The target is a polymerase beta nucleotidyltransferase domain-containing protein from the Bacteroidota/Chlorobiota group.

Target sequence: MDKIINIAINQYISLIKHSHKGIEKVILFGSYAKNNERQDSDIDIALIFDKLNENDKFDMQVQLMMLASKVDTRIEPHPFSKADYNSNTPFINEIKKTGIEIIA

Starting nanobody, numbered sequentially along the chain: EVQLVESGGGLVQAGGSLRLSCAASGFTFSDYSTYWYRQAPGKQRVVVASIKSDGKTNYSNSVKGRFTISRDNAKNTVYLQMNSLKPEDTAVYYCARTEYDDFGFYKHWGQGTQVTVSS

The two are predicted to dock like this:
């Protein structure tokens, strides 16, 4: 993974953890987690919240995307509740199987 | 295939107004979110406004109070009304449409429309 990409990811994680409480897990997934990214690929980051109501997800997504814009616009945040993360959808299963949890 | 076409850009004096449109065709999902991004010369593309399929909106601090995002479901079109324009609003404006389903996340981009605000 590119040094500049790693710096951007770490800067973003620091920013979101400073701005938001209750983030249980941060998971890099998608092409960057699989090492098959292209230069224009999104940096997909799943954020698992201990508490996130369905009605709040859009506002959270937008807040997280606006923070991403301050760091690197390729960053695509994906907020999930614990209930979402415990689901058996193919999307969640892919994140669990191929994602890289980021410990910061 | 989903296509997004922006229109309404142009040259305007500071203090003026423009209305951008983002027309979508080739539907894949009924529930979606639309974002307006802008990319100033030499800068990264940033989010300025968003609207959910139910009409809920969000704005960046730099445009809040001056820009209004709206939707017309009959025309499958999202609008960005830009008032009190400033030279720093000069950028290529892009719309993007995002959707989730059980299989993934989907994002589609338009081609962009140029907005130039003269001082």
């Amino acid at each position: 993974m590119d040094k500049i990409i790693n710096i951007a990811i770490n800067q973003y994680i620091s920013l979101i953890k400073h701005s938001h409480k209750g983030i249980e897990k941060v998971i890099l997934f998608g092409s960057y987690a699989k090492n098959n990214e292209r230069q224009d690929s999104d940096i997909d980051i799943a954020l698992i919240f201990d508490k996130l109501n369905e009605n709040d997800k859009f506002d959270m997504q937008v807040q997280l995307m606006m923070l991403a814009s301050k760091v690197d616009t390729r960053i695509e945040p994906h907020p999930f509740s614990k209930a979402d993360y415990n689901s058996n959808t193919p999307f969640i299963n892919e994140i669990k199987k191929t994602g890289i949890e980021i410990i910061a | 295939e989903v296509q997004l076409v922006e229109s309404g850009g142009g040259l305007v004096q500071a203090g003026g107004s423009l209305r951008l449109s983002c027309a979508a065709s080739g539907f894949t999902f009924s529930d979606y979110s639309t974002y307006w991004y802008r990319q100033a010369p030499g800068k990264q593309r940033v989010v300025v406004a968003s609207i959910k399929s139910d009409g809920k909106t969000n704005y960046s601090n730099s445009v809040k109070g001056r820009f209004t995002i709206s939707r017309d479901n009959a025309k499958n079109t999202v609008y960005l009304q830009m008032n009190s324009l400033k030279p720093e609003d000069t950028a290529v404006y892009y719309c993007a449409r995002t959707e989730y389903d059980d299989f993934g996340f989907y994002k589609h981009w338009g081609q962009g429309t140029q907005v130039t605000v003269s001082s």

All structures here are computer models, and the effects on binding are predicted from them rather than measured.

The first mutant changes Y to Q at position 100, in CDR3, and predicted affinity falls sharply. In the template, the best design so far, Y100 hydrogen-bonds to target Q61 and H78 and rests against H78 and F91. The mutant cannot be placed reliably on the target, which suggests that an amide is no substitute for the ring and its hydroxyl.

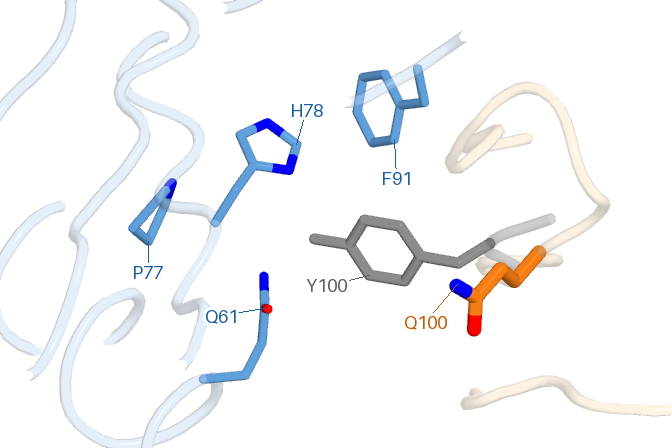
Y (gray) to Q (orange) at position 100, overlaid on the template's pose, with target Q61, H78 and F91 in blue. Here and below, any dashes link polar atoms that lie close in one sampled model; the text counts only contacts that most of the models share.

With K to H at position 107, also in CDR3, predicted affinity falls steeply. K107 forms a salt bridge with target E76. Histidine, shorter and mostly uncharged, probably cannot keep that pairing, though the mutant's binding mode is uncertain.

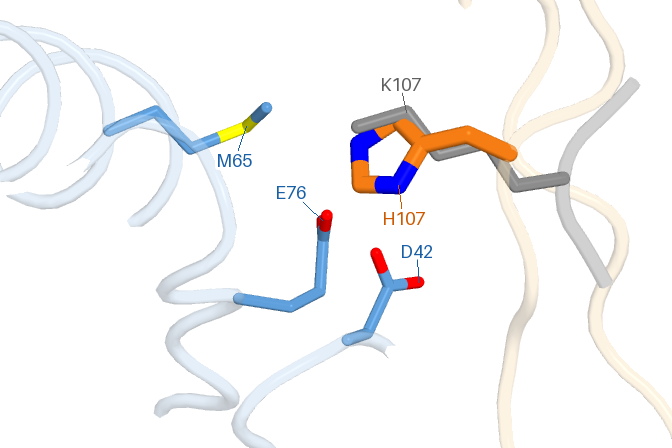
K to H at position 107, overlaid near target D42, M65 and E76.

Changing S to G at position 33, in CDR1, raises predicted affinity, and this mutant becomes the template. Both residues only graze target F58, so the benefit may be indirect. Binder Y35 gains contact with F58 while K56 loses it, and binder Q44 now hydrogen-bonds to target T73 and touches R74.

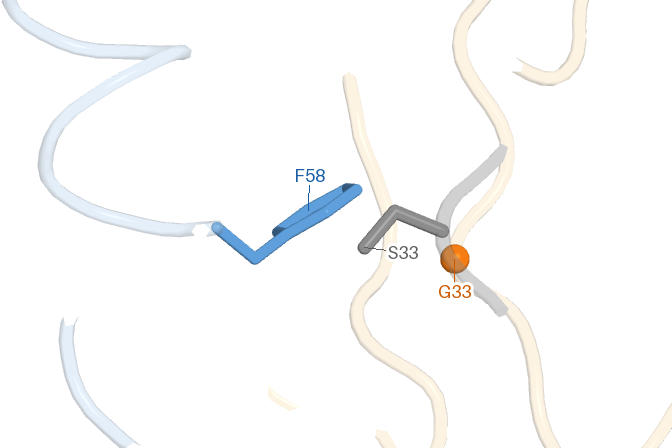
S to G at position 33 beside target F58, with the earlier binder overlaid on the new pose.

D to M at position 101, in CDR3, brings a large fall in predicted affinity. D101 merely brushes target F91 and the mutant has no dependable placement, so the contacts do not explain the loss.

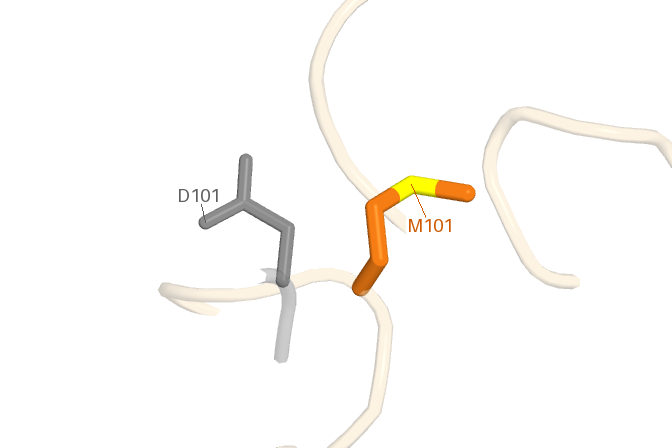
D to M at position 101, with no target residue near enough to draw.

For K to W at position 107, predicted affinity falls a long way. Tryptophan touches target M65 and hydrogen-bonds to E76, but the salt bridge is gone, and binder Y35 loses contact with M65. Together with the histidine mutant, this points to a need for positive charge opposite E76.

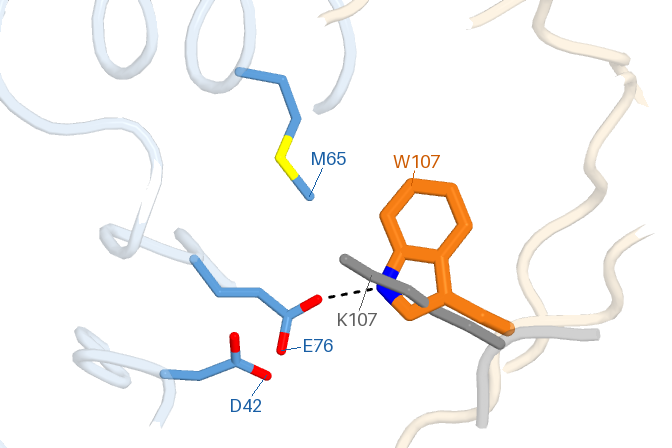
K to W at position 107, with target D42, M65 and E76.

The mutation N to Y at position 58, in CDR2, makes predicted affinity rise. The template's asparagine contacts only target V62, whereas tyrosine lies against both V62 and D59 and hydrogen-bonds to D59. Binder K52 also settles against D59. The ring plausibly covers this target helix better, and Y58 is carried forward.

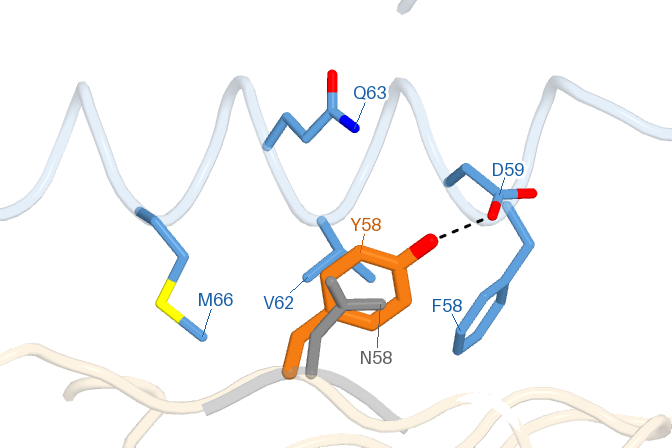
N to Y at position 58, with target F58, D59 and V62.

After D to I at position 102, in CDR3, predicted affinity holds about level, and the template keeps D102. Isoleucine adds contact with target P90 while retaining the contact with T89 and the backbone-to-backbone hydrogen bond with F91. That bond needs no particular side chain, which may explain the tolerance.

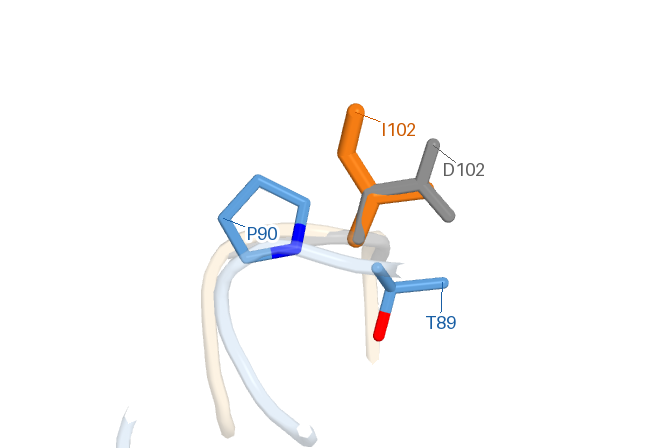
D to I at position 102, with target T89 and P90.

The next mutant pairs Y to I at position 58 with D to V at position 102, and predicted affinity falls. I58 reaches target M66 but cannot hydrogen-bond to D59, and binder K52 loses its salt bridge to D59. V102 makes the same contacts as the tolerated isoleucine, so position 58 is the likelier cause, although neither mutation is tested alone.

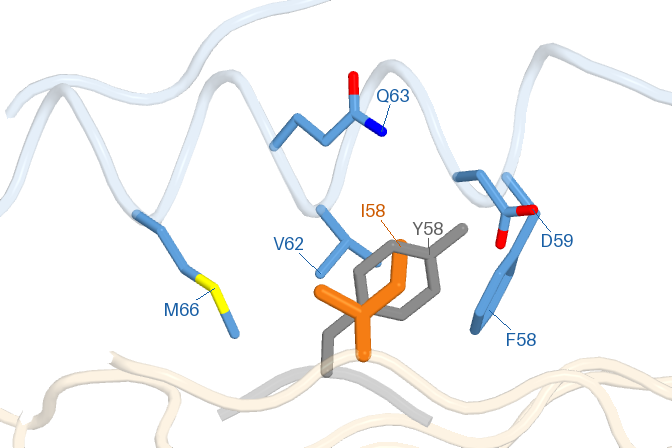
Y to I at position 58, with target D59, V62 and M66.

Combining T to I at position 34, in CDR1, with T to H at position 98, in CDR3, raises predicted affinity, and both join the template. Residue 34 hardly meets target F58 before or after. H98 leans on target M65, where threonine had no lasting target contact, and binder Y58 gains contact with target F58. The added packing may account for the rise, but the two mutations' shares cannot be separated.

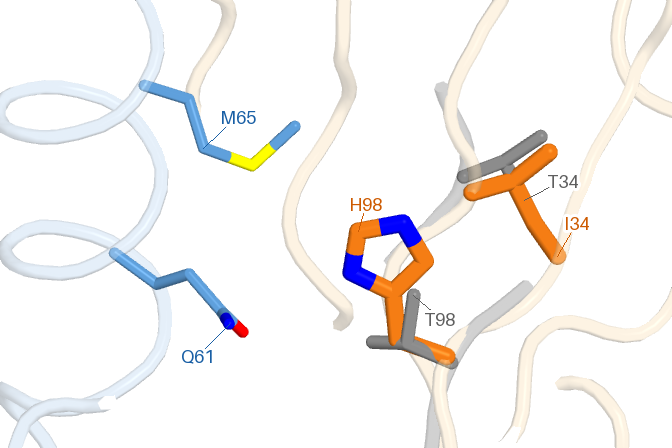
T to I at position 34 and T to H at position 98, with target Q61 and M65.

On changing H to Y at position 98, predicted affinity falls. Tyrosine keeps the contact with target M65, adds one with Q61 and hydrogen-bonds to E76. These gains do not explain the result; perhaps the larger ring fits the space less comfortably.

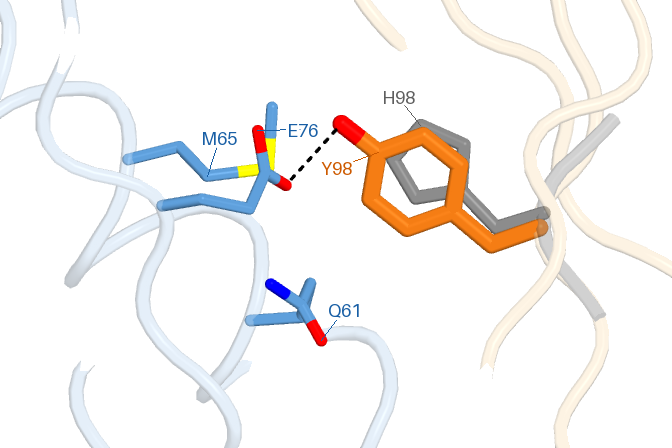
H to Y at position 98, with target Q61, M65 and E76.

G to W at position 33 together with S to I at position 50, in CDR2, sends predicted affinity far down. In the template, S50 sits against target F58 and G33 skims it. The mutant finds no convincing binding mode, possibly because added bulk at one or both positions crowds that phenylalanine.

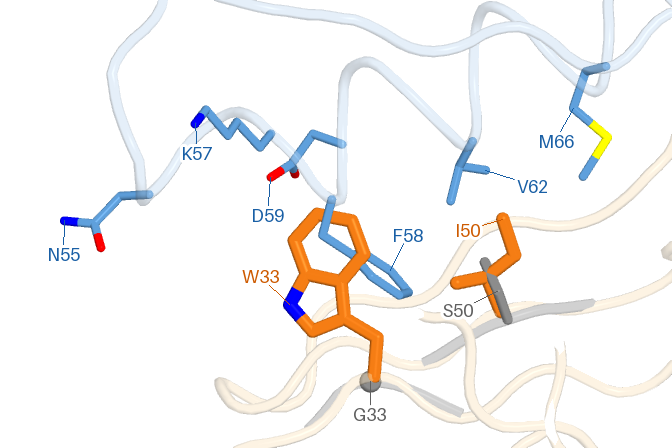
G to W at position 33 and S to I at position 50, overlaid near target F58, D59 and V62.

With Y to L at position 100, predicted affinity falls heavily. The template's Y100 nestles among target H78, F80 and F91 and hydrogen-bonds to Q61 and H78, while the mutant's position on the target is unresolved. Since neither polar glutamine nor nonpolar leucine serves, the site seems to need tyrosine's combination of ring and hydroxyl.

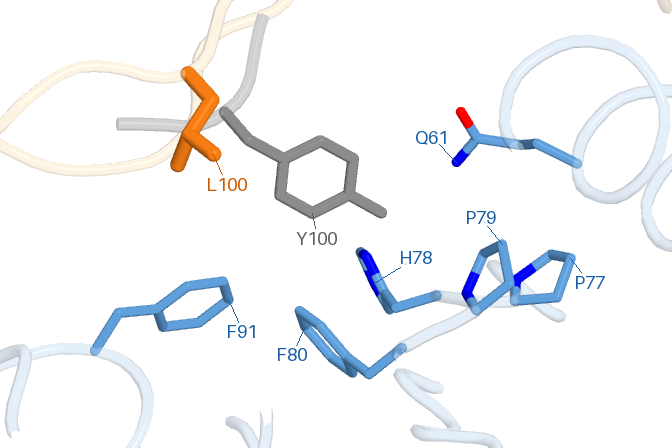
Y to L at position 100, overlaid near target Q61, H78, F80 and F91.

Y to F at position 58 leaves predicted affinity essentially unchanged, and the template retains tyrosine. Phenylalanine loses the hydrogen bond to target D59 but still covers target F58, D59 and V62. Here the ring appears to matter more than the hydroxyl.

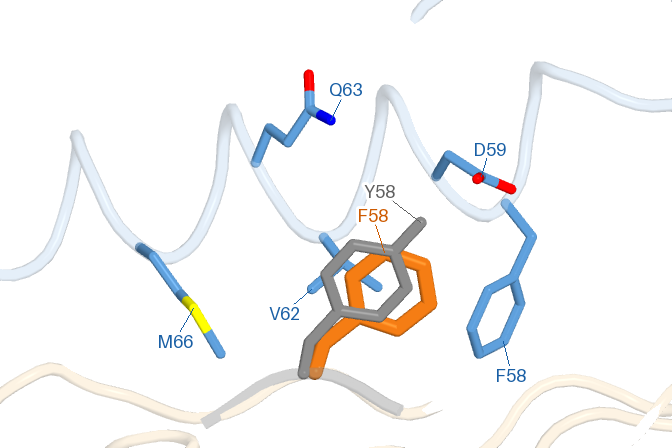
Y to F at position 58, with target F58, D59 and V62.

Mutating F to R at position 105, in CDR3, causes a steep fall in predicted affinity. F105 lies against target E76, H78 and F91. Although arginine could in principle pair with E76, the mutant yields no trustworthy model of the complex, suggesting that this patch prefers an aromatic partner.

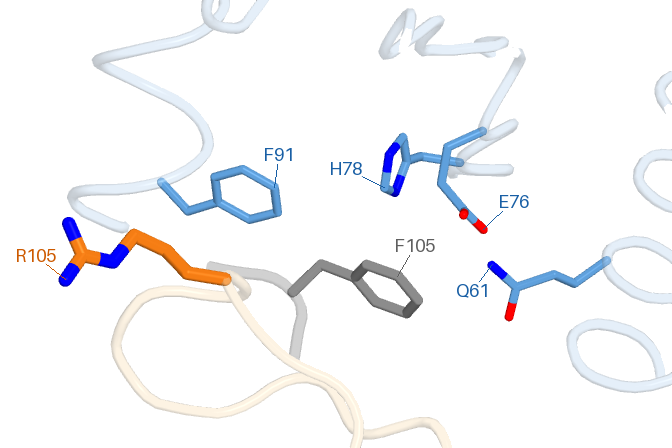
F to R at position 105, overlaid near target E76, H78 and F91.

When Y to H at position 35, in CDR1, accompanies Y to F at position 59, in CDR2, predicted affinity falls sharply. Y35 spans target F58, V62 and M65, but histidine keeps only F58. Binder K56 also loses its salt bridge to target D59, H98 its contact with M65, and Y100 its hydrogen bond to H78, although H98 picks up target F58 and Q61. Binder residue 59 scarcely reaches target M66 in either form, so position 35 is the more likely, though unproven, cause.

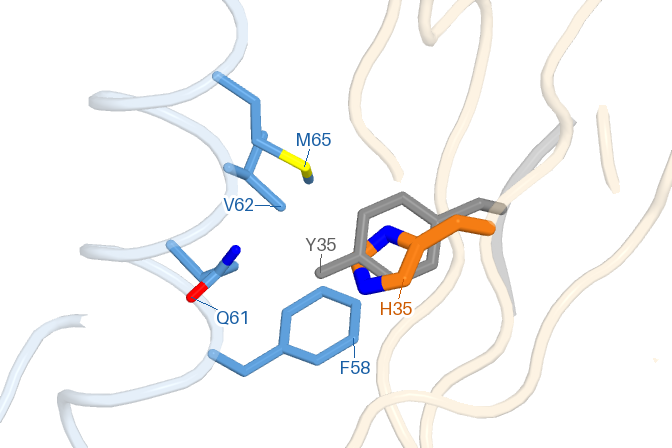
Y to H at position 35, with target F58, V62 and M65.

Y to W at position 58 makes predicted affinity fall greatly. Tryptophan touches target V62 and M66 but gives up target F58 and D59. As phenylalanine is tolerated, the trouble is probably the larger ring's shifted packing rather than the missing hydrogen bond.

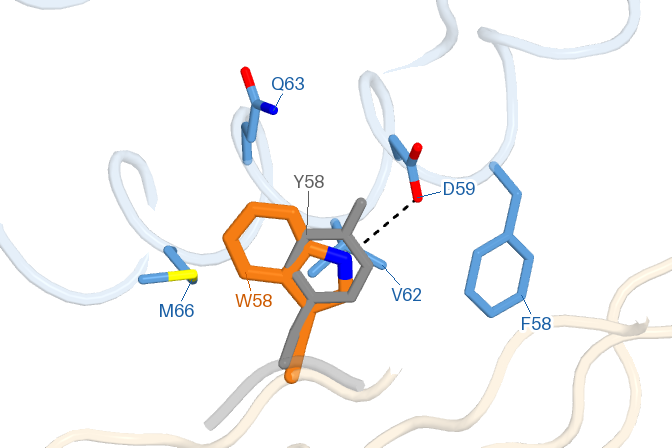
Y to W at position 58, with target F58, D59, V62 and M66.

For Y to I at position 35, predicted affinity falls far below the template's. Tyrosine bridges target F58, V62 and M65, and the mutant cannot be positioned with confidence. A short, branched side chain presumably cannot cover that stretch, in keeping with histidine's reduced reach.

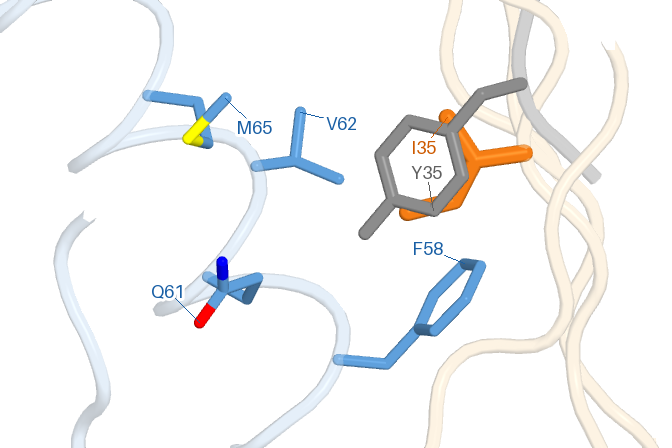
Y to I at position 35, with target F58, V62 and M65.

The best design of the series carries S to G at position 33, T to I at position 34, N to Y at position 58 and T to H at position 98. Its predicted affinity is far above that of the starting nanobody, and its interface is modelled with confidence.

Final sequence: EVQLVESGGGLVQAGGSLRLSCAASGFTFSDYGIYWYRQAPGKQRVVVASIKSDGKTYYSNSVKGRFTISRDNAKNTVYLQMNSLKPEDTAVYYCARHEYDDFGFYKHWGQGTQVTVSS

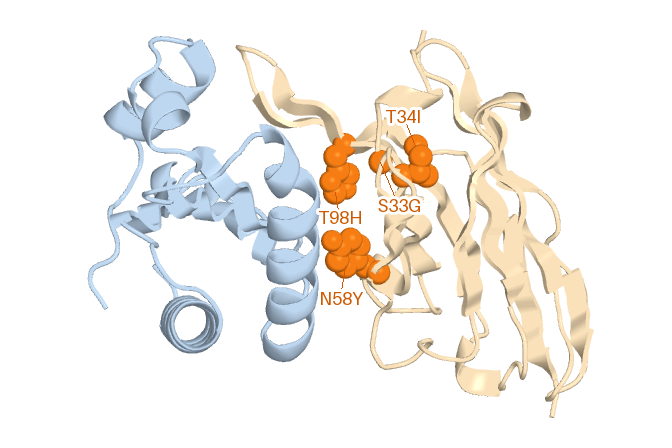
The whole final complex, with the target pale blue, the binder pale orange and the side chains that differ from the start as orange spheres.

The predictions favor a binder that lays well-sized rings on two patches of this target. Along the helix bearing target F58, D59, V62 and M65, they favor tyrosine at binder position 35, tyrosine or phenylalanine at 58, and histidine at 98, assessed only alongside I34. Around target H78 and F91, they favor binder F105 and Y100, the latter both packing and hydrogen-bonding. Lysines complete the interface, with binder K52 and K56 facing target D59 and K107 facing E76. Binder position 102 hydrogen-bonds through its backbone and accepts isoleucine about as well as aspartate.

The predictions also favor glycine at binder position 33, and keeping D101 despite its slight contact. They argue against adding bulk at 33 and 50 together, enlarging the rings at 58 or 98, removing those at 35, 100 or 105, and giving up the charge at 107, even when the replacement makes new contacts.